# Fitting a small helical binder to a formylmethanofuran dehydrogenase subunit E domain

A protein surface mixes greasy groups, which gain from being covered, with polar and charged groups, which give up water only at a price. How can a small binder cover the first kind while compensating the second? We face that problem on a formylmethanofuran dehydrogenase subunit E domain-containing protein from Pseudomonadota, using a minibinder of 69 residues. All structures and binding effects here are computed rather than measured, so however plausible, they remain predictions.

Target sequence: MNEYSVTVCDQDGIITLTREDLLKYTGYGNVIAAALMIRVCKAAFDRLSPSEPVNRRELYWTLGFCGPGILDCVEMISLAIREGRCLQKPMLDHPQAPMSIGGQFVFDITYRNRSVRIWPDARIFDDEFREQVANWQDKPVSEERQAFLEYKHRKVSQILNEPESTLFTIEHGS

Starting binder: SKTLEEVYEELLKIFEGKEREIVERGYAKAKAMRREGKESEEVLDSFYLYVMNRVGMKAMMALKEIVRQ

Computed backbone of the complex, before any changes:
């Protein structure tokens, strides 16, 4: 399984965040969100700032799907939720991005004068994904089924092992 | 593109009890935003977020289907 990290900086230095670091903030039930966000950030930051870590306080986000795990990752990486640099647009309508329960997986990220739009391939978030989330997401943790946990770990593996070129479509903005 | 009122009326047809109260409160807040001069897209996104963050997952799926129509 491929290992990824997110590296950012601020005035106090460089911060490198692993998937485990994200999970300590989001909670260990958010394994899919953490895996997705670490891949989104690597793809975005490689393009927005190829030579240096991004300054975490200069990241601006617009999100189609605004699930709590996604928002927690955005906050831990960039402080953008508390600092008002994350625009939530669940009514965003994209022709290709797959649907989660509450919006499409579209990630617009702006850094200084550069922007990217990233969305995962519909194969990653398919009908099974939506069915699994609909059946189990609202259940108390003590009632969470072993099969749902196993499904989540298989999805994490898929996300972490998929080549970037087939995992994402990436559009550059002006 | 649906208006705030169209989305509200569709949601009232679907939700009862506590979910209906959530929709009504969200609508009141959305109307206040419109009075303050916020753009219609911002008002609709805020209304949707208010309801989505307070209803259960099945109700949220129904909400999204209505909004996408």
């Amino acid at each position: 399984m491929n290992e990824y990290s997110v590296t950012v900086c601020d005035q106090d230095g460089i911060i490198t965040l692993t998937r485990e670091d994200l999970l300590k903030y989001t909670g260990y039930g958010n394994v899919i969100a953490a895996a997705l966000m670490i891949r989104v950030c690597k793809a975005a930051f490689d393009r927005l700032s190829p030579s240096e870590p991004v300054n975490r306080r200069e990241l601006y986000w617009t999100l189609g799907f605004c699930g709590p795990g996604i928002l927690d990752c955005v906050e831990m990486i960039s402080l953008a939720i508390r600092e008002g640099r994350c625009l939530q647009k669940p009514m965003l309508d994209h022709p290709q991005a797959p649907m989660s329960i509450g919006g499409q997986f579209v990630f617009d990220i702006t850094y200084r004068n550069r922007s990217v739009r990233i969305w995962p391939d519909a194969r990653i978030f398919d009908d099974e994904f939506r069915e699994q989330v609909a059946n189990w997401q609202d259940k108390p943790v003590s009632e969470e089924r072993q099969a749902f946990l196993e499904y989540k770990h298989r999805k994490v593996s898929q996300i972490l092992n998929e080549p970037e070129s087939t995992l994402f479509t990436i559009e550059h903005g002006s | 593109s649906k208006t705030l009122e169209e989305v509200y009326e569709e949601l009232l047809k679907i939700f009862e009890g506590k979910e209906r109260e959530i929709v009504e409160r969200g609508y009141a807040k959305a109307k206040a935003m419109r009075r303050e001069g916020k753009e219609s897209e911002e008002v609709l996104d805020s209304f949707y977020l208010y309801v989505m963050n307070r209803v259960g997952m099945k109700a949220m799926m129904a909400l999204k289907e209505i909004v996408r129509q």

Each trial edits the reference, meaning the best binder so far. The first reference is the starting design, which has no reliable placement on the target.

## Trial 1

Problem: What happens to binding in the Leu49→Met/Met52→Ser variant?

Solution: Predicted binding goes down. These edits to the binder's third helix exchange a branched hydrocarbon for a flexible thioether and a long greasy side chain for a small polar one. Neither design docks convincingly, so contacts cannot explain the difference. The starting design remains the reference.

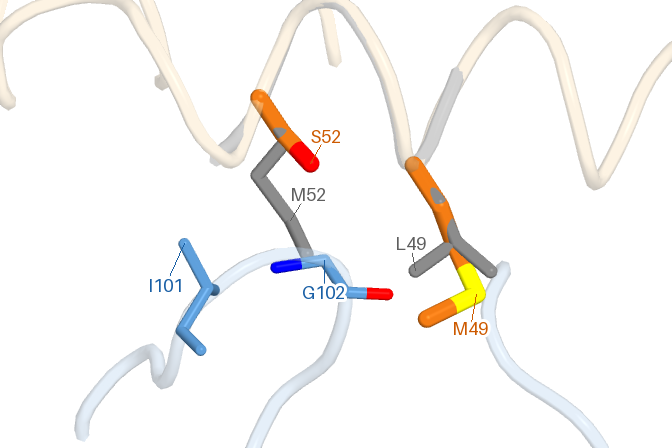
Leu49→Met/Met52→Ser near target Ile101 and Gly102, with the old binder laid onto the new pose, old side chains in gray, new ones in orange and target residues in blue. Throughout, dashed lines are the polar contacts of just the one model drawn; the text follows the consensus of the predictions, so the two can differ.

## Trial 2

Problem: Does Met52→Ser/Met60→Tyr improve, impair or maintain binding?

Solution: It is predicted to improve binding greatly, and a well-defined complex appears. Tyr60, in the binder's fourth helix, rests against target Met91, Ile101, Gly102 and Gly103, while Ser52 makes no lasting contact. Glycines have no side chain, so a flat ring can lie close to their backbone. That suggests a role for the tyrosine, although the serine may help indirectly. Both edits enter the reference.

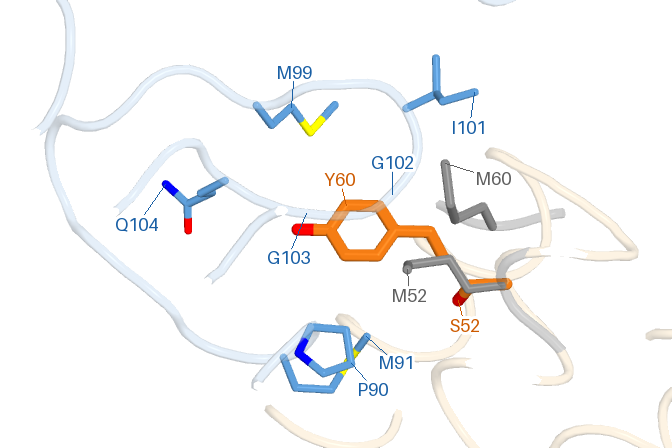
Met52→Ser/Met60→Tyr with target Met91 and Ile101 to Gly103, the old binder laid onto the new pose.

## Trial 3

Problem: Would the Leu49→Phe/Lys64→Leu variant outcompete the reference for the target?

Solution: No, it is predicted to lose by a wide margin, with no dependable pose. In the reference, Leu49 nestles against target Cys66, Gln88 and Pro90. Lys64 lies along target Met91, forms a salt bridge with Asp93, and hydrogen-bonds to Gln104 and the Leu92 backbone. Phenylalanine may be too bulky, and leucine cannot supply those polar bonds. Either edit could be responsible.

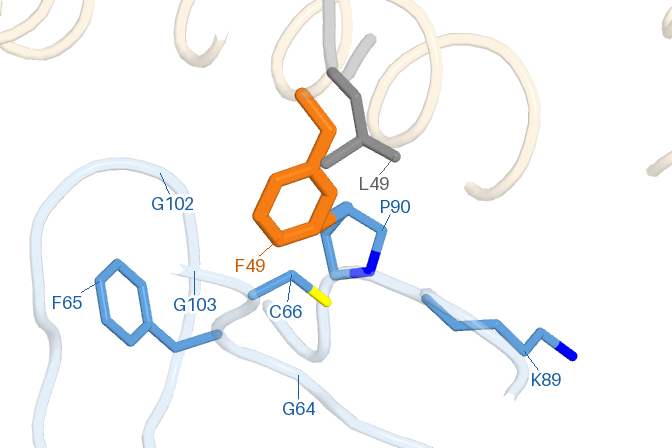
Leu49→Phe beside target Cys66, Lys89 and Pro90.

## Trial 4

Problem: How does Lys64→Glu look for binding?

Solution: Very poor: predicted binding deteriorates sharply and the docking becomes uncertain. This time position 64 changes alone. Lysine's ammonium group donates hydrogen bonds and complements target Asp93. Glutamate would bring a negative charge toward that aspartate and has no side-chain donor for the Leu92 backbone, which plausibly explains the loss.

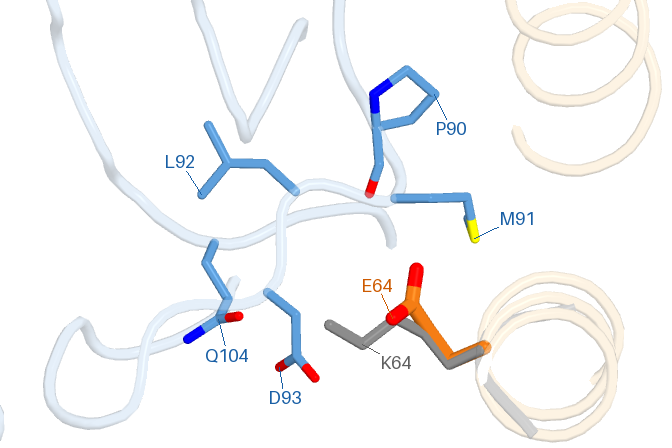
Lys64→Glu laid onto the reference pose, beside target Leu92, Asp93 and Gln104.

## Trial 5

Problem: How does the Ser52→Met/Tyr60→Leu variant bind compared with the reference?

Solution: It is expected to bind much more weakly, and it finds no convincing placement. Leucine keeps position 60 greasy but lacks the broad face that tyrosine presents to target Met91 and Ile101 to Gly103. Greasiness alone may be insufficient, though the restored Met52 could also interfere.

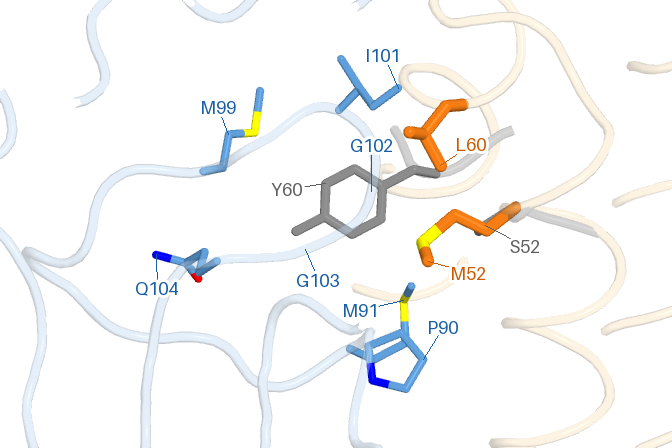
Ser52→Met/Tyr60→Leu laid onto the reference pose, near target Met91 and Ile101 to Gly103.

## Trial 6

Problem: What happens to binding with Tyr60→Met/Leu63→Ala?

Solution: Predicted binding drops steeply, and the pose is no longer trustworthy. Tyr60 and Leu63, about a helical turn apart, both touch target Met91 in the reference. Removing the ring and shortening the leucine probably uncovers that methionine. Ser52 is still present, so it cannot sustain the complex through these changes.

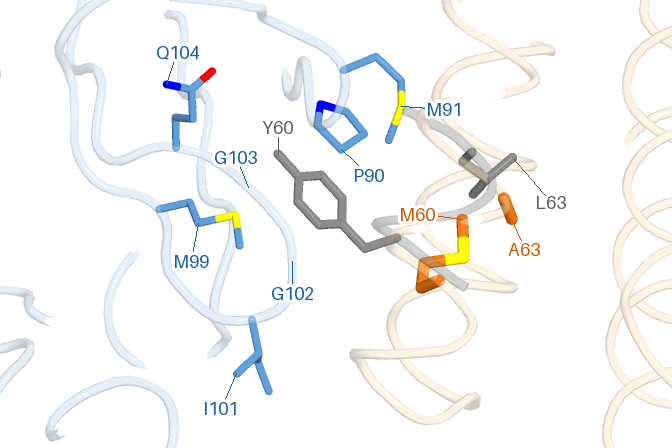
Tyr60→Met/Leu63→Ala laid onto the reference pose, around target Met91 and Gly102.

## Trial 7

Problem: Will Leu49→Arg improve, impair or maintain binding?

Solution: It is predicted to impair binding severely, leaving no reliable complex. Leucine offers a compact nonpolar surface to target Cys66, Gln88 and Pro90. Arginine is longer, and its charged tip needs water or a polar partner. This lone edit suggests that the spot accommodates such a group badly.

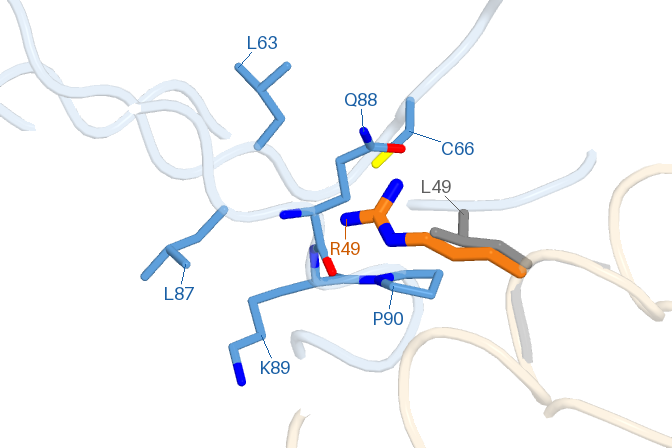
Leu49→Arg laid onto the reference pose, beside target Cys66, Gln88 and Pro90.

## Trial 8

Problem: Would Tyr60→Val/Lys64→Arg outcompete the reference?

Solution: No, it is expected to fall far behind, and its placement is doubtful. Valine has little of tyrosine's reach toward the target's glycines. Arginine keeps the positive charge, but its wide tip may not fit among target Leu92, Asp93 and Gln104. With position 60 also changed, we cannot tell whether arginine alone would serve.

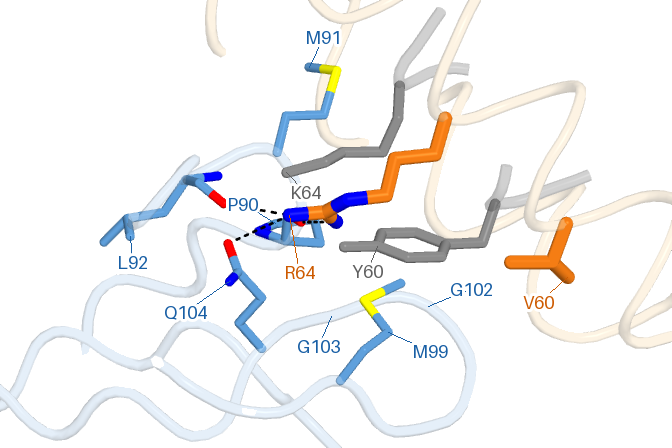
Tyr60→Val/Lys64→Arg near target Met91, Leu92, Gly103 and Gln104.

## Trial 9

Problem: What are the prospects for binding with Leu63→Arg?

Solution: Bleak: computed binding worsens greatly, with no clear docking. Leu63 touches only target Met91, yet changing it alone is enough to unsettle the complex. The likely reason is that a charged side chain makes a poor replacement for a snug hydrocarbon cover on methionine.

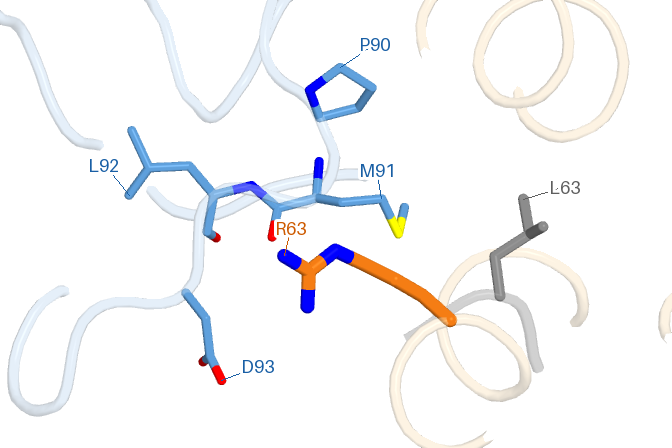
Leu63→Arg laid onto the reference pose, beside target Pro90 to Asp93.

## Trial 10

Problem: Compared with the reference, how tightly does Lys64→Gln/Arg68→Tyr bind?

Solution: Far more weakly, by prediction, and without a credible pose. In the reference, both Lys64 and Arg68 form salt bridges with target Asp93. Glutamine and tyrosine can hydrogen-bond, but neither is charged. Losing both partners for the aspartate may be the cause, although the edits cannot be judged separately.

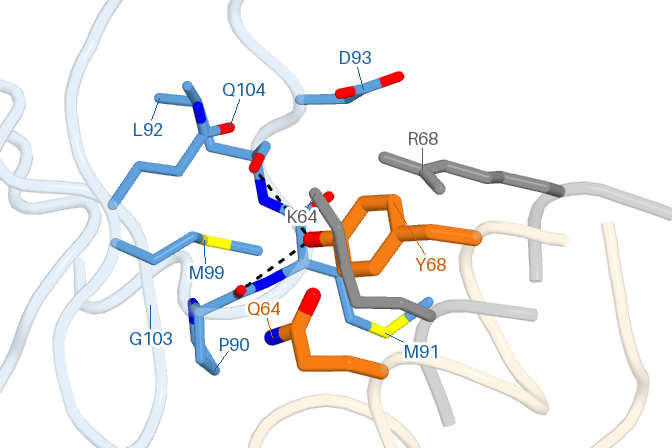
Lys64→Gln/Arg68→Tyr near target Met91, Asp93 and Gln104.

## Trial 11

Problem: What does Ser46→His do to binding?

Solution: Predicted binding goes up. Position 46 lies in the binder's third helix, and neither serine nor histidine keeps a steady hold on the target. The contacts do not explain this gain, though an effect on the helix itself is conceivable. His46 joins the reference.

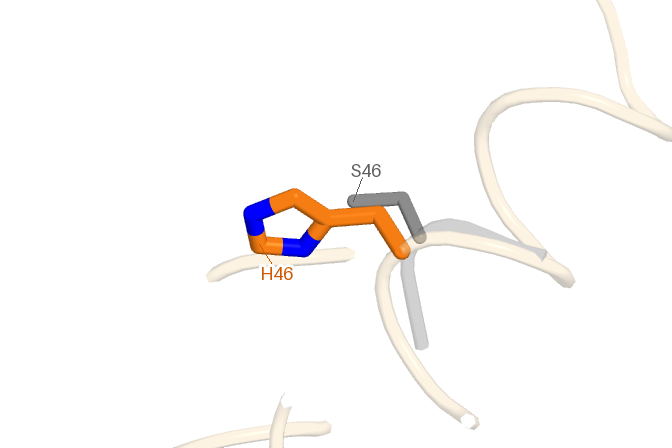
Ser46→His, with no target residue close enough to be drawn.

## Trial 12

Problem: Should we expect Tyr60→Ala/Leu63→Glu to improve, impair or maintain binding?

Solution: It is predicted to impair binding heavily, and no settled pose remains. In the current reference, Tyr60 reaches target Met99 as well as Met91 and Ile101 to Gly103. Alanine would leave that surface largely bare, while glutamate puts a charge where Leu63 meets Met91. Both changes plausibly contribute.

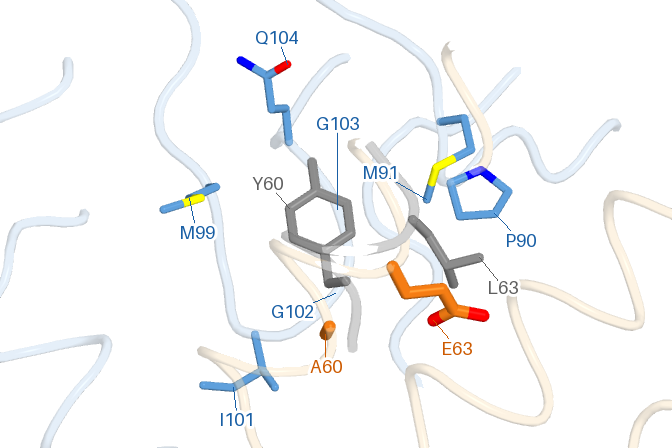
Tyr60→Ala/Leu63→Glu laid onto the reference pose, near target Met91, Met99 and Ile101 to Gly103.

## Trial 13

Problem: Would the Met61→Leu/Arg68→Tyr variant beat the reference to the target?

Solution: Yes, it is predicted to win. Leu61 keeps methionine's contact with target Met99, and binder Met57 now touches Met99 too. Position 68 gives up its salt bridge, but the tyrosine lies against target Met91 and Asp93 and hydrogen-bonds to the Met91 backbone.

Either edit may supply the gain, and both enter the reference. Tyr68 also appears in trial 10, where Lys64 is missing, which suggests that the lysine is the more important partner for target Asp93.

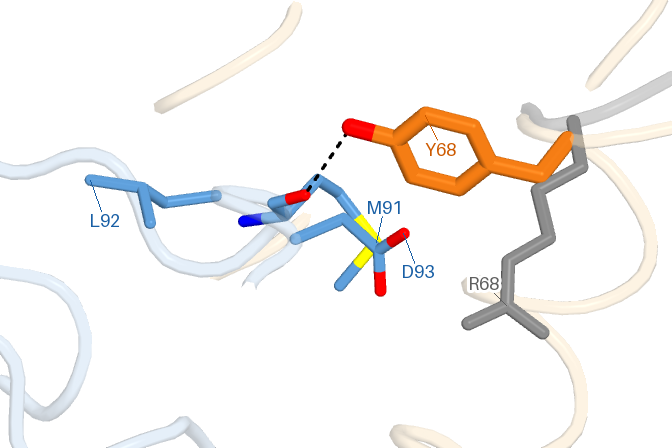
Arg68→Tyr beside target Met91, Leu92 and Asp93.

## Trial 14

Problem: How does binding look after Glu41→Gln/Leu61→Arg?

Solution: Very poor, with a large predicted decline. Glu41, in the binder's third helix, forms a salt bridge with target Lys89, whereas neutral glutamine only grazes it. Arg61 still touches target Met99 but brings its positive charge near target Arg130. A lost attraction and a new repulsion probably act together, in unknown proportions.

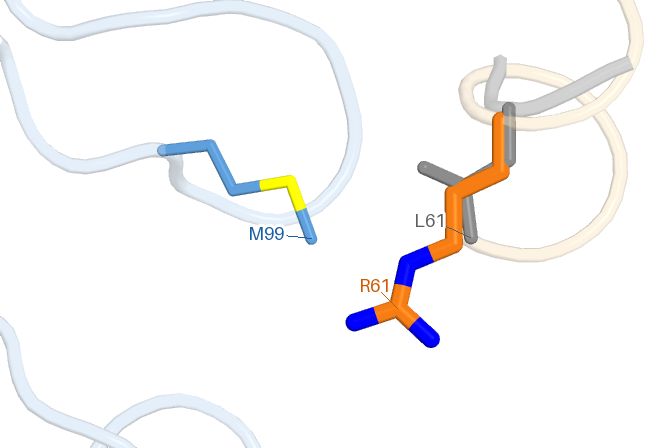
Leu61→Arg beside target Met99.

## Trial 15

Problem: How does the Leu49→Ile/Tyr68→Phe variant compare with the reference in binding?

Solution: It is expected to bind more weakly. Ile49 retains leucine's contacts with target Cys66, Gln88 and Pro90. Phe68 still touches target Met91, but without a hydroxyl it loses the backbone hydrogen bond, and its contact with Asp93 goes too. Binder Lys64 also loses its hydrogen bonds to target Leu92 and Gln104. The hydroxyl may help organize this polar network, though a subtle shift caused by isoleucine is also possible.

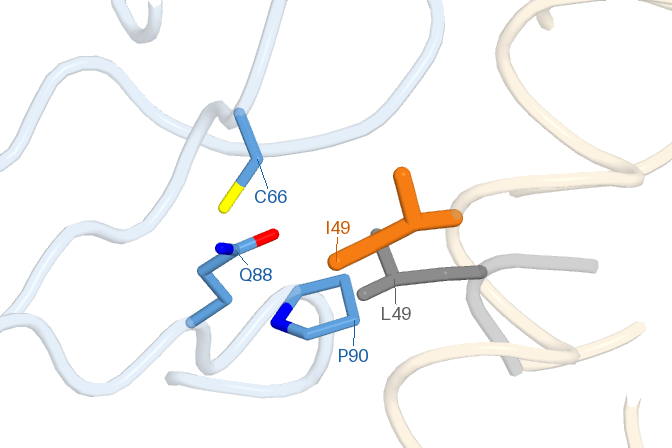
Leu49→Ile against target Cys66, Gln88 and Pro90.

## Trial 16

Problem: Which way does binding move with Asp45→Val/Leu63→Asn?

Solution: It is predicted to fall sharply, and the complex loses its definition. Asp45, in the binder's third helix, sits against target Lys89 and Pro90 and pairs with the lysine's charge. Valine cannot make that salt bridge, and polar asparagine is probably a worse cover for target Met91 than Leu63 is. Either loss could suffice.

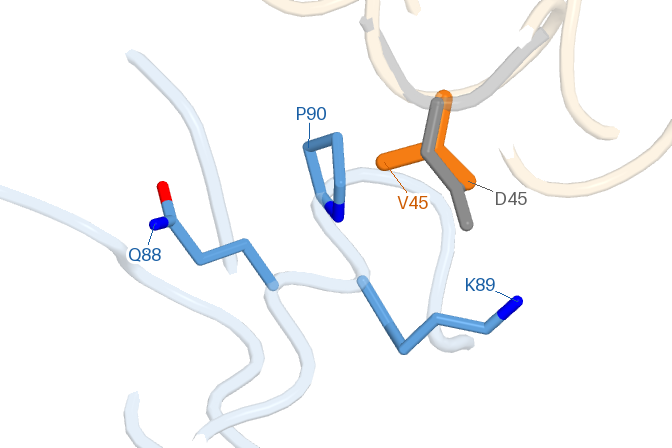
Asp45→Val laid onto the reference pose, beside target Gln88, Lys89 and Pro90.

## Trial 17

Problem: Does Asp45→Arg improve, impair or maintain binding?

Solution: It is predicted to impair binding greatly, with no secure placement. This single edit replaces the acidic partner of target Lys89 with a larger, positive side chain. Repulsion and crowding may both matter, but the factor shared with Val45 is the missing salt bridge.

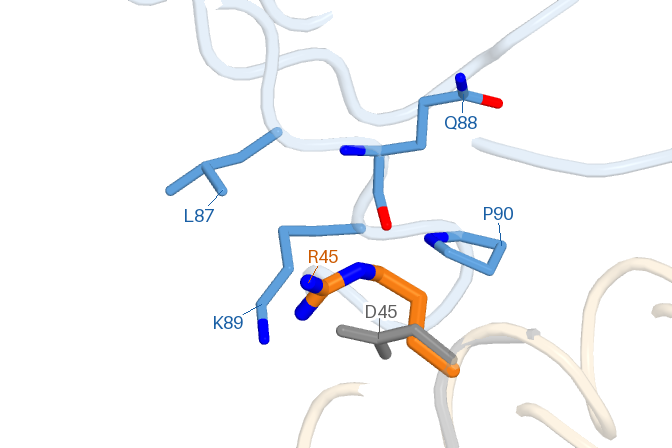
Asp45→Arg laid onto the reference pose, beside target Gln88, Lys89 and Pro90.

## The final design and what the target wants

The best design comes from trial 13 and carries Ser46→His/Met52→Ser/Met60→Tyr/Met61→Leu/Arg68→Tyr. Its predicted binding is far better than that of the starting design, and its interface is modelled with confidence.

Final binder: SKTLEEVYEELLKIFEGKEREIVERGYAKAKAMRREGKESEEVLDHFYLYVSNRVGMKAYLALKEIVYQ

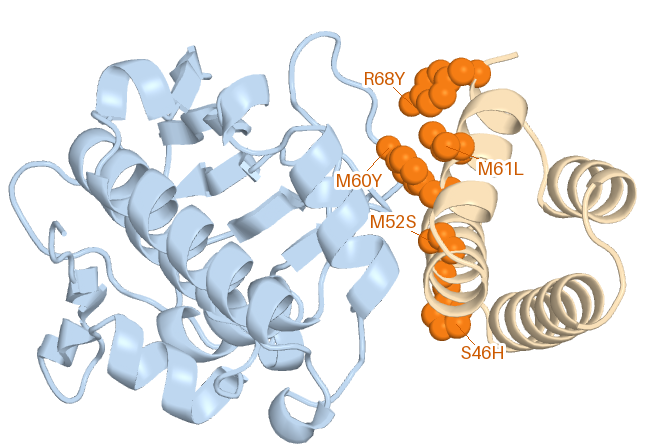
The whole final complex, with the target in pale blue, the binder in pale orange and side chains that differ from the start as orange spheres.

The predictions favor a binder whose third and fourth helices cover the target's loop residues Lys89 to Asp93 and Met99 to Gln104. Target Met91 is the hub, surrounded by binder Tyr48, Tyr60, Leu63, Lys64, Val67 and Tyr68. The favored binder has a broad aromatic side chain at position 60 over the target's glycines, although Tyr60 is never changed alone. It keeps leucine at 49 and 63, with nonpolar Met57 and Leu61 against target Met99.

Around that packing, the predictions favor complementary polar groups: acidic Glu41 and Asp45 for target Lys89, Lys64 for target Asp93, Gln104 and the Leu92 backbone, and a tyrosine at 68 whose hydroxyl can reach the Met91 backbone. His46 and Ser52 are retained, though no direct contact explains their value.

The predictions argue most clearly against arginine at binder positions 45, 49 or 63 and glutamate at 64. With less certainty, because the evidence comes from paired edits, they also discourage losing the ring at 60 or the hydroxyl at 68, neutralizing the acids at 41 and 45, and placing a positive charge at 61 near target Arg130.